The surface that this binder covered was a largely nonpolar stretch of helices, bordered by strands and loops, on a SET domain-containing protein from Bacteroidota. The binder, a 78-residue miniprotein, met it with helices and a tail-end loop. All the structures and binding effects here came from a predictive model, and none from the bench.

The target sequence: MPLAEPQPLTPKPQSMLHPSTELRFVNDLIGHGVFATDLIPKGTITWVRDAMDRELTPDQMDALPAMVREALLTYSYRNHKGHYIFCWDYTRFINHSFRANCMPTPYGFEIAVRHIQPGDQLTNDYGTLNIIEPFEPFDEGTDRKVVYPDDLATYHPEWDVLIDEAIALVNGVKQPLQSVFSTNDWAQVQRLGAGHERVRSLRECWCVIS

The starting binder: EEVTNDDFLEALLLLGPPIIEEFAEFAKKKGRLDPDDDDFDVYDPDDVWRVVKKLTQEDMHEFMKKVTSRKYKIKRGN

Structure prediction before any mutation:
Amino acid sequence: MPLAEPQPLTPKPQSMLHPSTELRFVNDLIGHGVFATDLIPKGTITWVRDAMDRELTPDQMDALPAMVREALLTYSYRNHKGHYIFCWDYTRFINHSFRANCMPTPYGFEIAVRHIQPGDQLTNDYGTLNIIEPFEPFDEGTDRKVVYPDDLATYHPEWDVLIDEAIALVNGVKQPLQSVFSTNDWAQVQRLGAGHERVRSLRECWCVIS
Amino acid sequence: EEVTNDDFLEALLLLGPPIIEEFAEFAKKKGRLDPDDDDFDVYDPDDVWRVVKKLTQEDMHEFMKKVTSRKYKIKRGN
Repeated sequence: MPLAEPQPLTPKPQSMLHPSTELRFVNDLIGHGVFATDLIPKGTITWVRDAMDRELTPDQMDALPAMVREALLTYSYRNHKGHYIFCWDYTRFINHSFRANCMPTPYGFEIAVRHIQPGDQLTNDYGTLNIIEPFEPFDEGTDRKVVYPDDLATYHPEWDVLIDEAIALVNGVKQPLQSVFSTNDWAQVQRLGAGHERVRSLRECWCVIS
Repeated sequence: EEVTNDDFLEALLLLGPPIIEEFAEFAKKKGRLDPDDDDFDVYDPDDVWRVVKKLTQEDMHEFMKKVTSRKYKIKRGN
């Protein structure tokens, strides 16, 4: 098959990651990252968890062949039950920042907590992912230098403020991912944004399983 | 630790085309994939297998360590 112009990698029939993003290789130290291709305003839902994401218990993870287990451990996060969630879309390549522009919520979606300019990388705070081992990322000049397993327990009050401010904007910005929500779940998002329902604390996502 | 080619292939297919693209470059540097091979398709498991079965134990461990132990990514479940 002659290839004058490469086609995008497998197009997703229903993307769970915001359509104004693309995957780019950064370098050998970081690997891939997810980058904004257009302005993504604060309050924009950037990712929605989907039924196609794999969920594995610790016993299921331990039963895998070692090489497969290592791959899954690297690109999974843990939910509050200690189950490993492996995302099928490129959200698994989102990198860490202590000044993260995206935050998870207890509602199965992530939201932009800062404006994300075209060409900027989407970032999460890995302290929200229930990591098991301390992680020392690039020094960004922030007070925090290390991501710790109990960061959700420590920092959720600050993170809750960021999430509350972003959710307050959710009904005032374009939401390309609205279509992946059920009618009931979308109605809940709208109530959260209107202040008609209290936003639950990110602490609900914390896992204490050893 | 001994790894089968089947387990390594399963790990690559799970990680998907972006990582398989890195694997192809690694394999070229190791002489396991011809740099001019126009037929290699990261979406075709048979093409990936064709290269995987040429790998040594050292190759498999080296590549997987590279993509799972990056300084600024973590093993989230370890």

Each candidate was built from the current lead, the best design up to that point, and compared with it. Replaced residues were always the binder's, and the partners they touched were the target's.

The first candidate carried p.Leu14Tyr, in helix 1, where leucine had rested against target Leu72 and Phe86. The replacement was predicted to be helpful, and this became the current lead. Tyrosine kept both partners, reached Val68 and hydrogen-bonded to Arg54. A ring with a polar tip probably suited a greasy patch with an arginine at its edge.

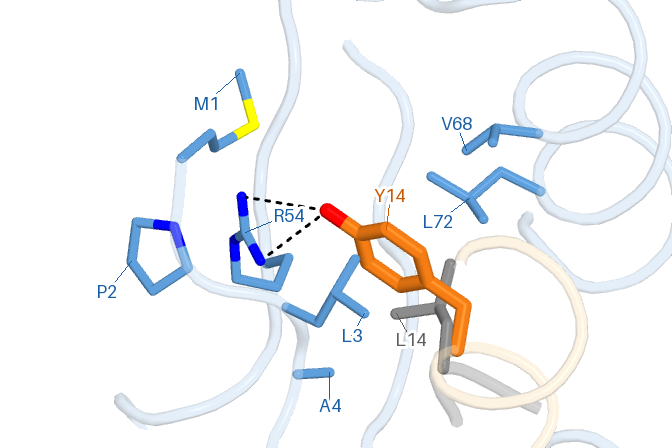
Replacement p.Leu14Tyr near target Arg54, Val68 and Leu72, with the old side chain gray, the new one orange and target residues blue. Throughout, dashed lines are the polar contacts of just the one model drawn; some don't hold up in repeat predictions, and the text doesn't count them.

Next came p.Pro18Phe/p.Thr68Leu. The proline, in helix 2, had nestled among target Leu23, His32, Tyr90 and Phe93, while the helix 4 threonine touched Thr74 and hydrogen-bonded to Glu70. The pair ranked lower. The binder shifted, phenylalanine lost His32 and Phe93, and leucine added Ala71 but gave up the hydrogen bond. Either could have been responsible.

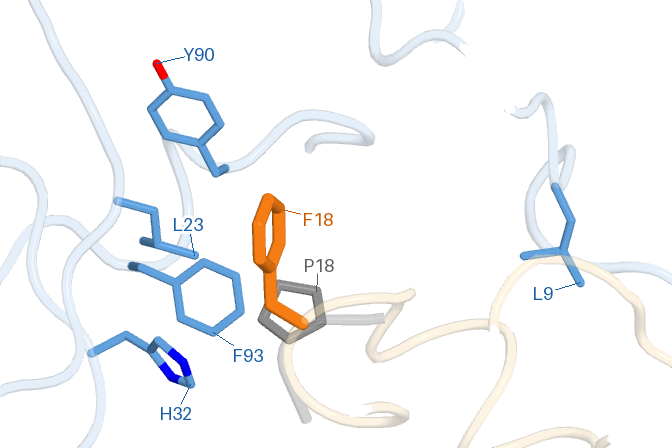
Replacement p.Pro18Phe with target Leu23, His32, Tyr90 and Phe93.

In the tail loop, p.Lys71Pro/p.Ile74Lys replaced a lysine that grazed target Leu29 and Glu136 and an isoleucine lying against Ser97 and Glu140. This candidate ranked higher, and both replacements were carried forward. In a shifted pose, proline settled on Leu29, while the new lysine lay along Tyr126, Ile131 and Phe135 and bonded to the Glu133 backbone. A stiffer loop and a better-reaching side chain were both plausible explanations.

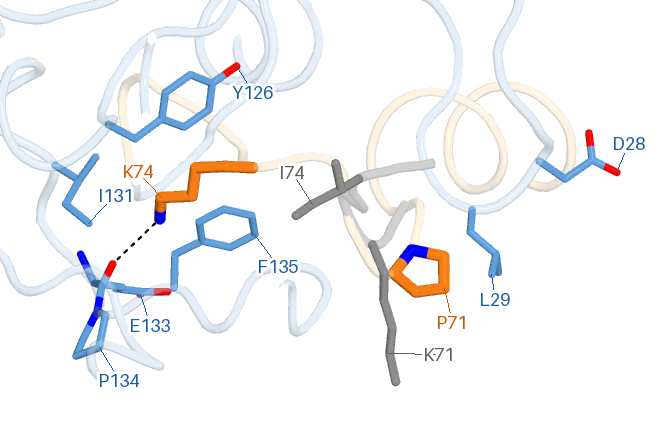
Replacements p.Lys71Pro/p.Ile74Lys near target Leu29, Tyr126, Ile131, Glu133 and Phe135, with the old binder laid onto the new pose.

With p.Glu22Arg, the charge was reversed on a helix 2 residue that leaned on target Phe25 and His32. This was expected to hurt. Arginine kept those partners and formed a salt bridge with Asp28, but the pose moved and binder Arg70 lost its own bridge to that aspartate. The new charge may simply have displaced a useful one.

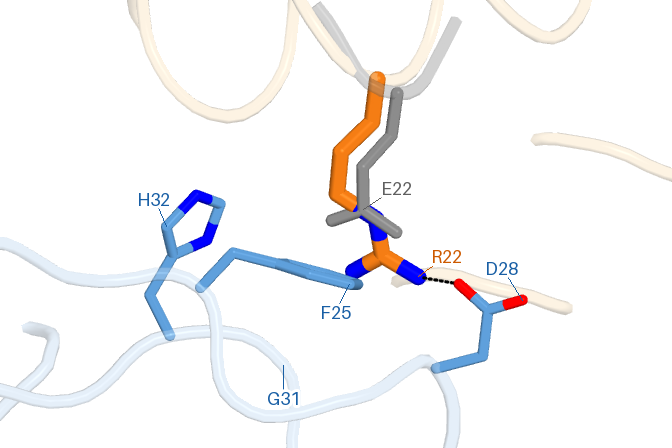
Replacement p.Glu22Arg with target Phe25, Asp28 and His32.

At the binder's C-terminus, p.Asn78Gln lengthened a residue that bonded through its backbone to target Ile132 and Glu133, and also through its side chain to Glu133. The effect was predicted to be neutral, so asparagine stayed. Glutamine traded the side-chain bond for contact with Leu73 and kept the backbone bonds, which perhaps mattered more.

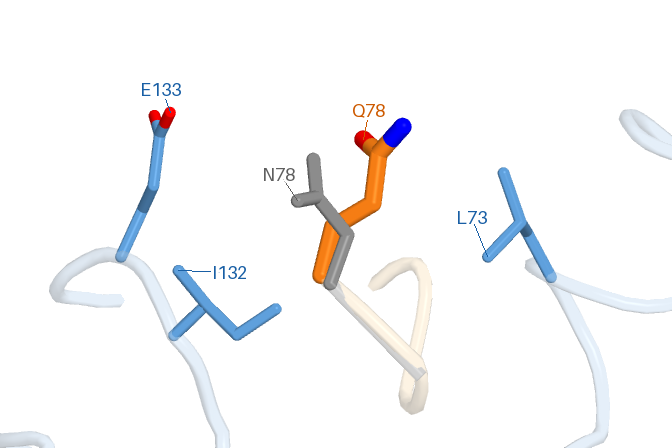
Replacement p.Asn78Gln with target Leu73, Ile132 and Glu133.

Then came p.Tyr14Arg/p.Pro18Lys. The tyrosine had bonded to target Arg54 and touched Val68, Leu72, Phe86 and Trp88, and the proline sat in its mostly aromatic pocket. The combination was predicted to be severely deleterious. The model could no longer place the binder reliably, so there were no new contacts to read. Positive charges presumably fitted these nonpolar sites poorly, especially beside Arg54.

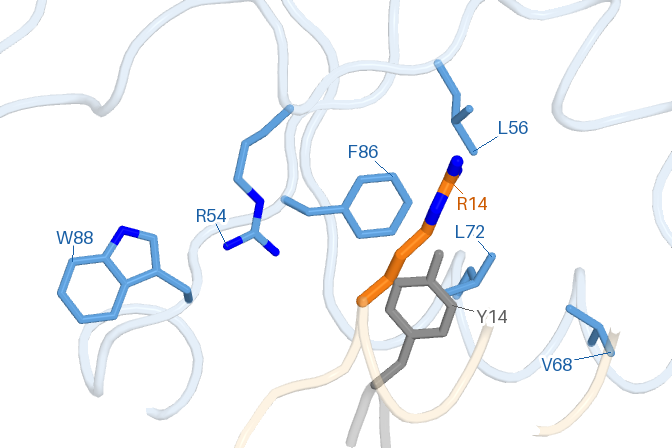
Replacement p.Tyr14Arg with target Arg54, Val68, Leu72, Phe86 and Trp88.

In helix 1, p.Leu15Ala shortened a residue that covered target Ala71 and Tyr75 and bonded through its backbone to Arg92. It ranked far lower. Alanine kept the backbone bond but reached neither of the other partners, suggesting that the leucine's nonpolar packing was important.

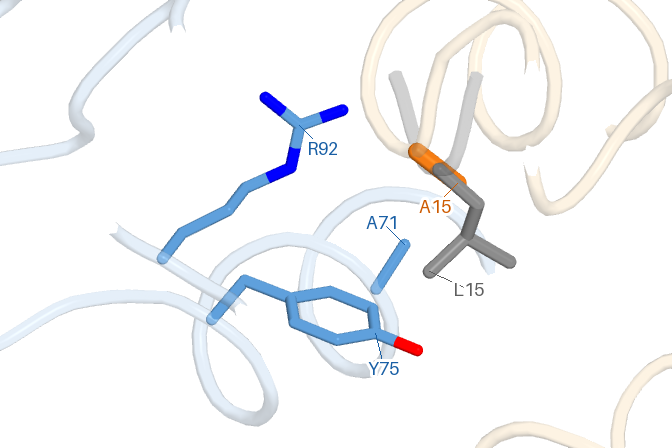
Replacement p.Leu15Ala with target Ala71, Tyr75 and Arg92.

One turn earlier, p.Ala11Leu enlarged a residue that touched target Met67. This was predicted to be very harmful. Leucine added Val68 and Ala71, yet binder Asp7 lost Pro65, and binder Glu10 and Tyr14 lost Val68. The extra bulk probably propped the helix away from the target.

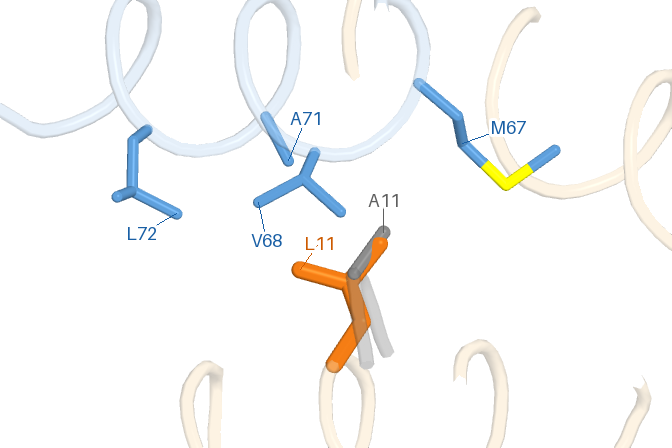
Replacement p.Ala11Leu with target Met67, Val68 and Ala71.

The candidate p.Tyr14Leu/p.Lys74Phe restored the original leucine, in place of the tyrosine bonded to target Arg54, and altered the lysine lying along Tyr126, Ile131 and Phe135. It ranked below the current lead. Leucine held only Leu72, while phenylalanine lost Ile131 and the bond to the Glu133 backbone. That agreed with the earlier preference for tyrosine, but left the phenylalanine's share uncertain.

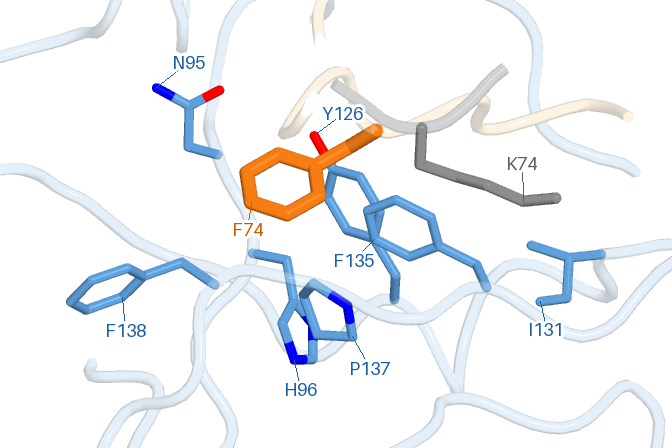
Replacement p.Lys74Phe with target Tyr126, Ile131 and Phe135.

In p.Leu15Ile/p.Glu22Lys, the leucine over target Ala71 and Tyr75 changed together with the glutamate on Phe25 and His32. The pair was expected to hurt badly. Both new residues kept the old partners, so their own contacts did not explain it. Elsewhere, binder Tyr14 lost Phe86, and binder Arg70 again lost its Asp28 salt bridge. Isoleucine's branching or the added positive charge might have been the cause.

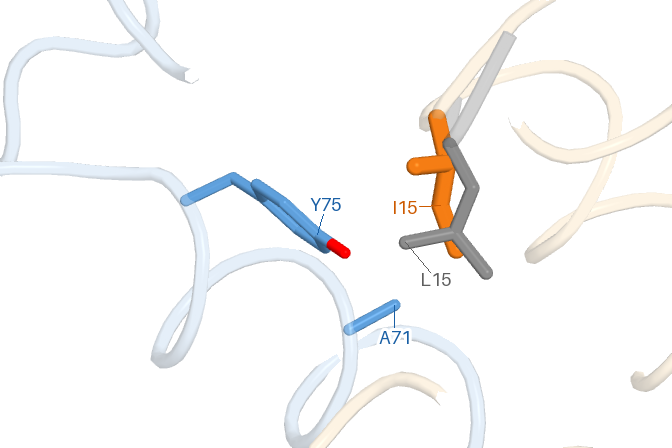
Replacement p.Leu15Ile with target Ala71 and Tyr75.

A single replacement, p.Pro18Thr, revisited the proline among target Leu23, His32, Tyr90 and Phe93. It ranked much lower. Threonine lost Tyr90, and binder Tyr14 slipped off Phe86. Proline's compact, nonpolar ring likely fitted this pocket while steadying the start of helix 2.

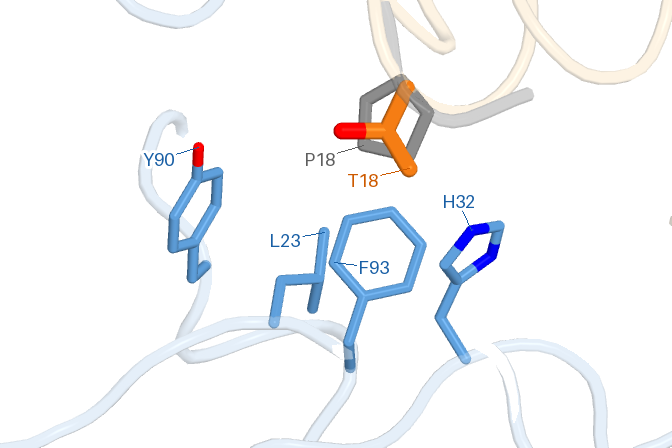
Replacement p.Pro18Thr with target Leu23, His32, Tyr90 and Phe93.

With p.Ala11Pro, the alanine against target Met67 changed again. The prediction was that this would be harmful. Proline added Val68, but binder Val3 and Met64 lost Met67, and binder Asp7 lost Pro65. Lacking a backbone amide hydrogen, proline may have distorted the middle of helix 1.

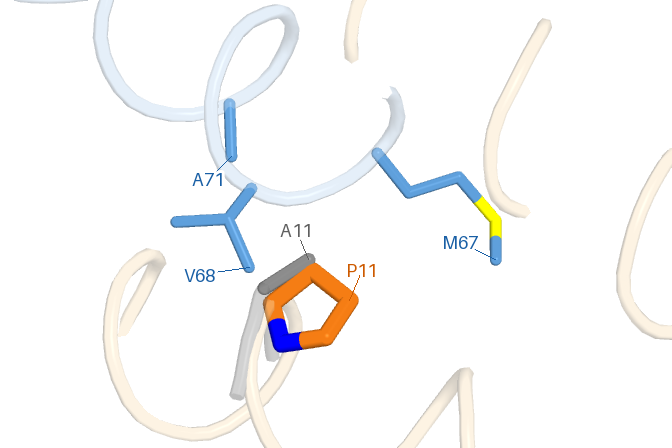
Replacement p.Ala11Pro with target Met67, Val68 and Ala71.

Back in the loop, p.Lys73Gly removed a side chain that touched target Ile30 and hydrogen-bonded to Asn95 and the His32 backbone. This was predicted to be beneficial, and it became the current lead. Glycine bonded backbone to backbone with Leu29. Binder Lys74 left Tyr126 and Ile131 and took over the bonds to His32 and Asn95. Glycine's flexibility probably let the loop reseat itself.

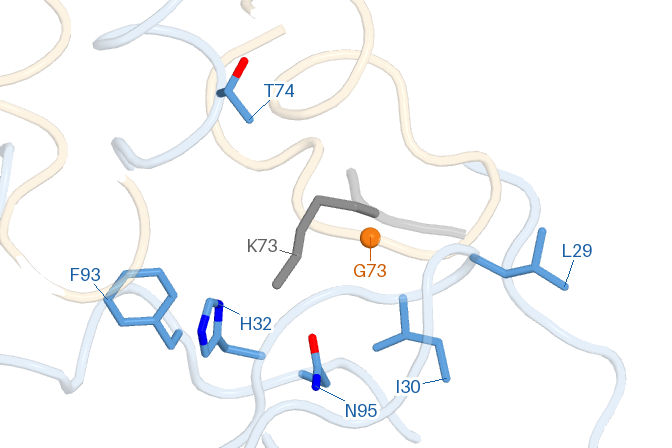
Replacement p.Lys73Gly with target Leu29, Ile30, His32 and Asn95.

The replacement p.Glu10Tyr altered a helix 1 residue resting on target Val68. It ranked lower. Tyrosine contacted Pro6 instead, and binder Tyr14 lost its hydrogen bond to Arg54. The ring may have disturbed its neighbor one turn along.

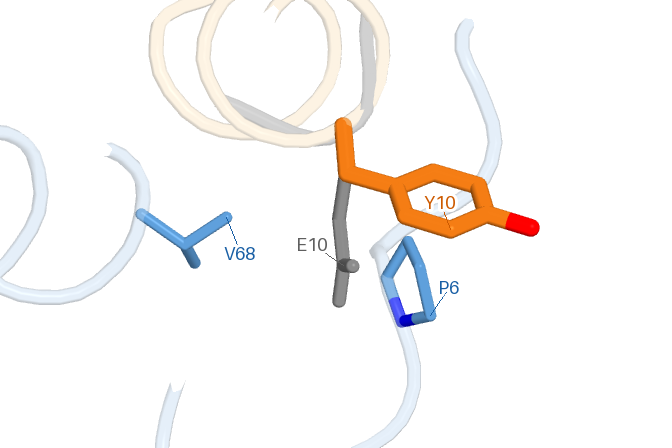
Replacement p.Glu10Tyr with target Pro6 and Val68.

Then p.Pro71Thr exchanged the loop proline that sat on target Leu29. The model expected it to hurt. Threonine touched Phe138 instead, and binder Tyr72 and Gly73 lost their backbone bonds to Leu29. Proline's rigidity had apparently kept those neighbors aligned.

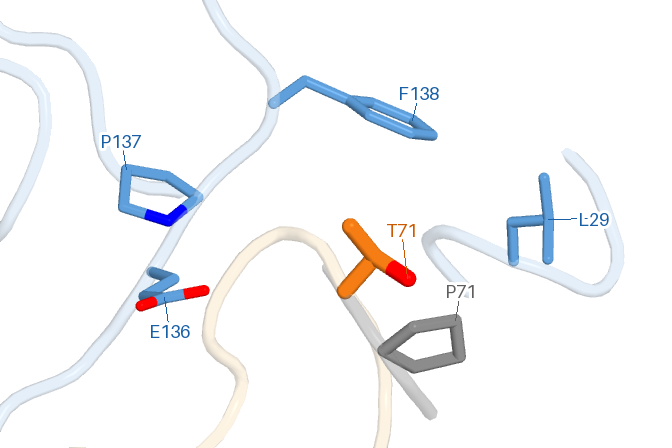
Replacement p.Pro71Thr with target Leu29 and Phe138.

In p.Pro71Leu/p.Asn78Phe, that same proline on target Leu29 changed along with the asparagine bonded to the Glu133 backbone. This candidate was predicted to be deleterious. Leucine bonded to Leu29 and touched Phe138, while phenylalanine exchanged its backbone bond for packing on target Tyr77, Arg78, Tyr84, Ile131 and Ile132. Binder Tyr72 and Gly73 again let go of Leu29, which hinted at the missing proline without clearing the phenylalanine.

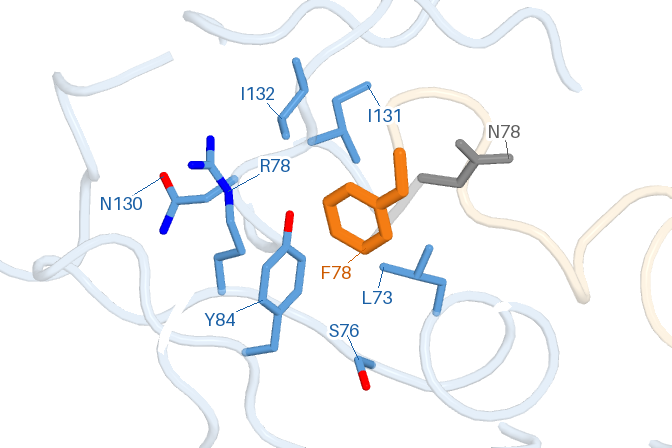
Replacement p.Asn78Phe with target Arg78, Tyr84, Ile131 and Ile132.

The pair p.Met60Phe/p.Arg76Asp changed a helix 4 methionine that only brushed target Met67, and a loop arginine. That arginine had lain against Tyr75, Arg92, Tyr126 and Leu129 and bonded to the backbones of Thr74, Thr91 and Ile94. The candidate ranked lower. The pose shifted, and phenylalanine reached Met67, but aspartate found no stable partner. A short acid probably suited backbone carbonyls poorly, although neither replacement was tested alone.

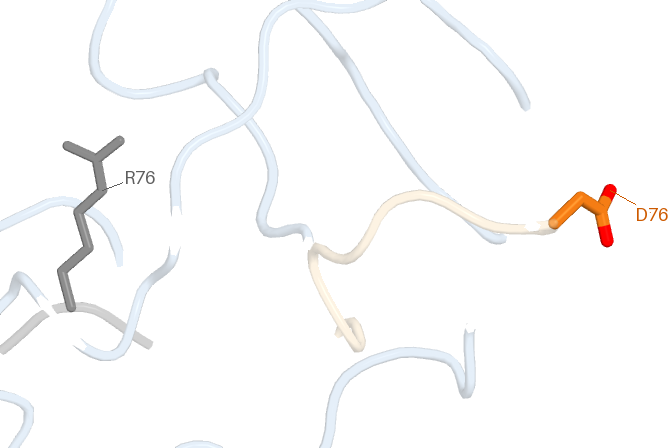
Replacement p.Arg76Asp, with the old binder laid onto the new pose and no target residue near enough to draw.

With p.Arg76Gln, the same arginine, lying against target Tyr75 and Tyr126, became an uncharged amide. This was predicted to be harmless but no gain, and arginine stayed. Glutamine moved to target Leu73 and Tyr84 and bonded to the backbones of Ser76 and Ile132. These new partners seemingly compensated for the old ones.

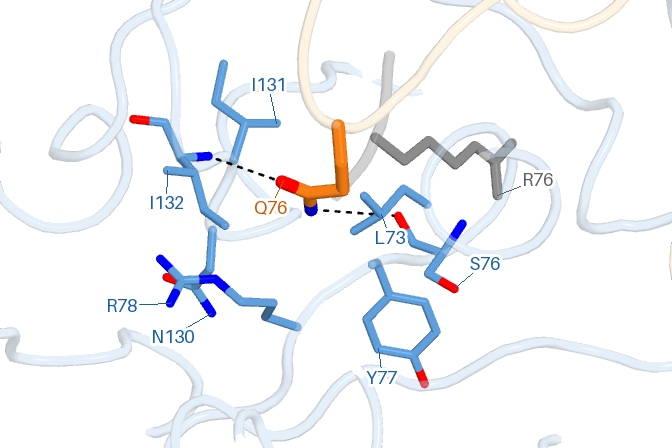
Replacement p.Arg76Gln with target Leu73, Ser76 and Ile132.

The best design overall therefore carried p.Leu14Tyr/p.Lys71Pro/p.Lys73Gly/p.Ile74Lys. It ranked far higher than the starting binder, and its predicted interface was confident.

Its sequence: EEVTNDDFLEALLYLGPPIIEEFAEFAKKKGRLDPDDDDFDVYDPDDVWRVVKKLTQEDMHEFMKKVTSRPYGKKRGN

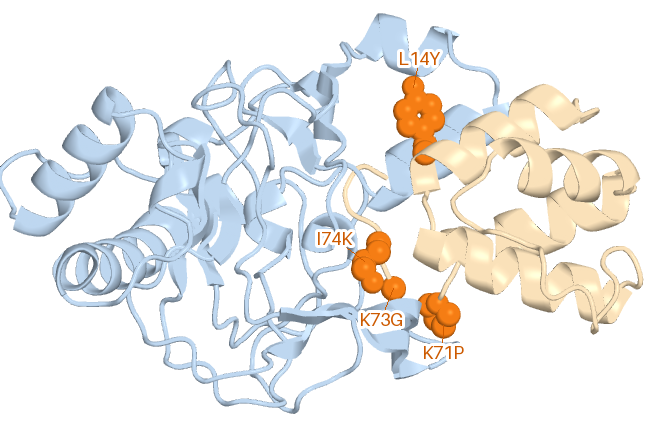
The whole final complex, with the target pale blue, the binder pale orange and the side chains that differ from the start as orange spheres.

So what did this target want from a binder? In the helices, the predictions favored a close nonpolar fit: a small alanine at binder position 11 against target Met67, tyrosine at 14 reaching from Leu72 and Phe86 to Arg54, leucine at 15 over Ala71 and Tyr75, and proline at 18 in the pocket by Tyr90 and Phe93.

In the loop, they favored rigid proline at binder position 71 and flexible glycine at 73, pairing the backbone with target Leu29. Binder Arg70 bridged to Asp28, and binder Lys74 reached His32 and Asn95, though neither was tested alone. Position 76 accepted arginine or glutamine, and 78 accepted either amide.

The predictions disfavored a ring at 10, bulk or proline at 11, trimming 15, replacing either favored proline, and positive charge at 22. On evidence from pairs only, they also argued against positive charges at 14 and 18 and an acid at 76. Extra contacts at one position often failed to pay when neighboring residues lost theirs.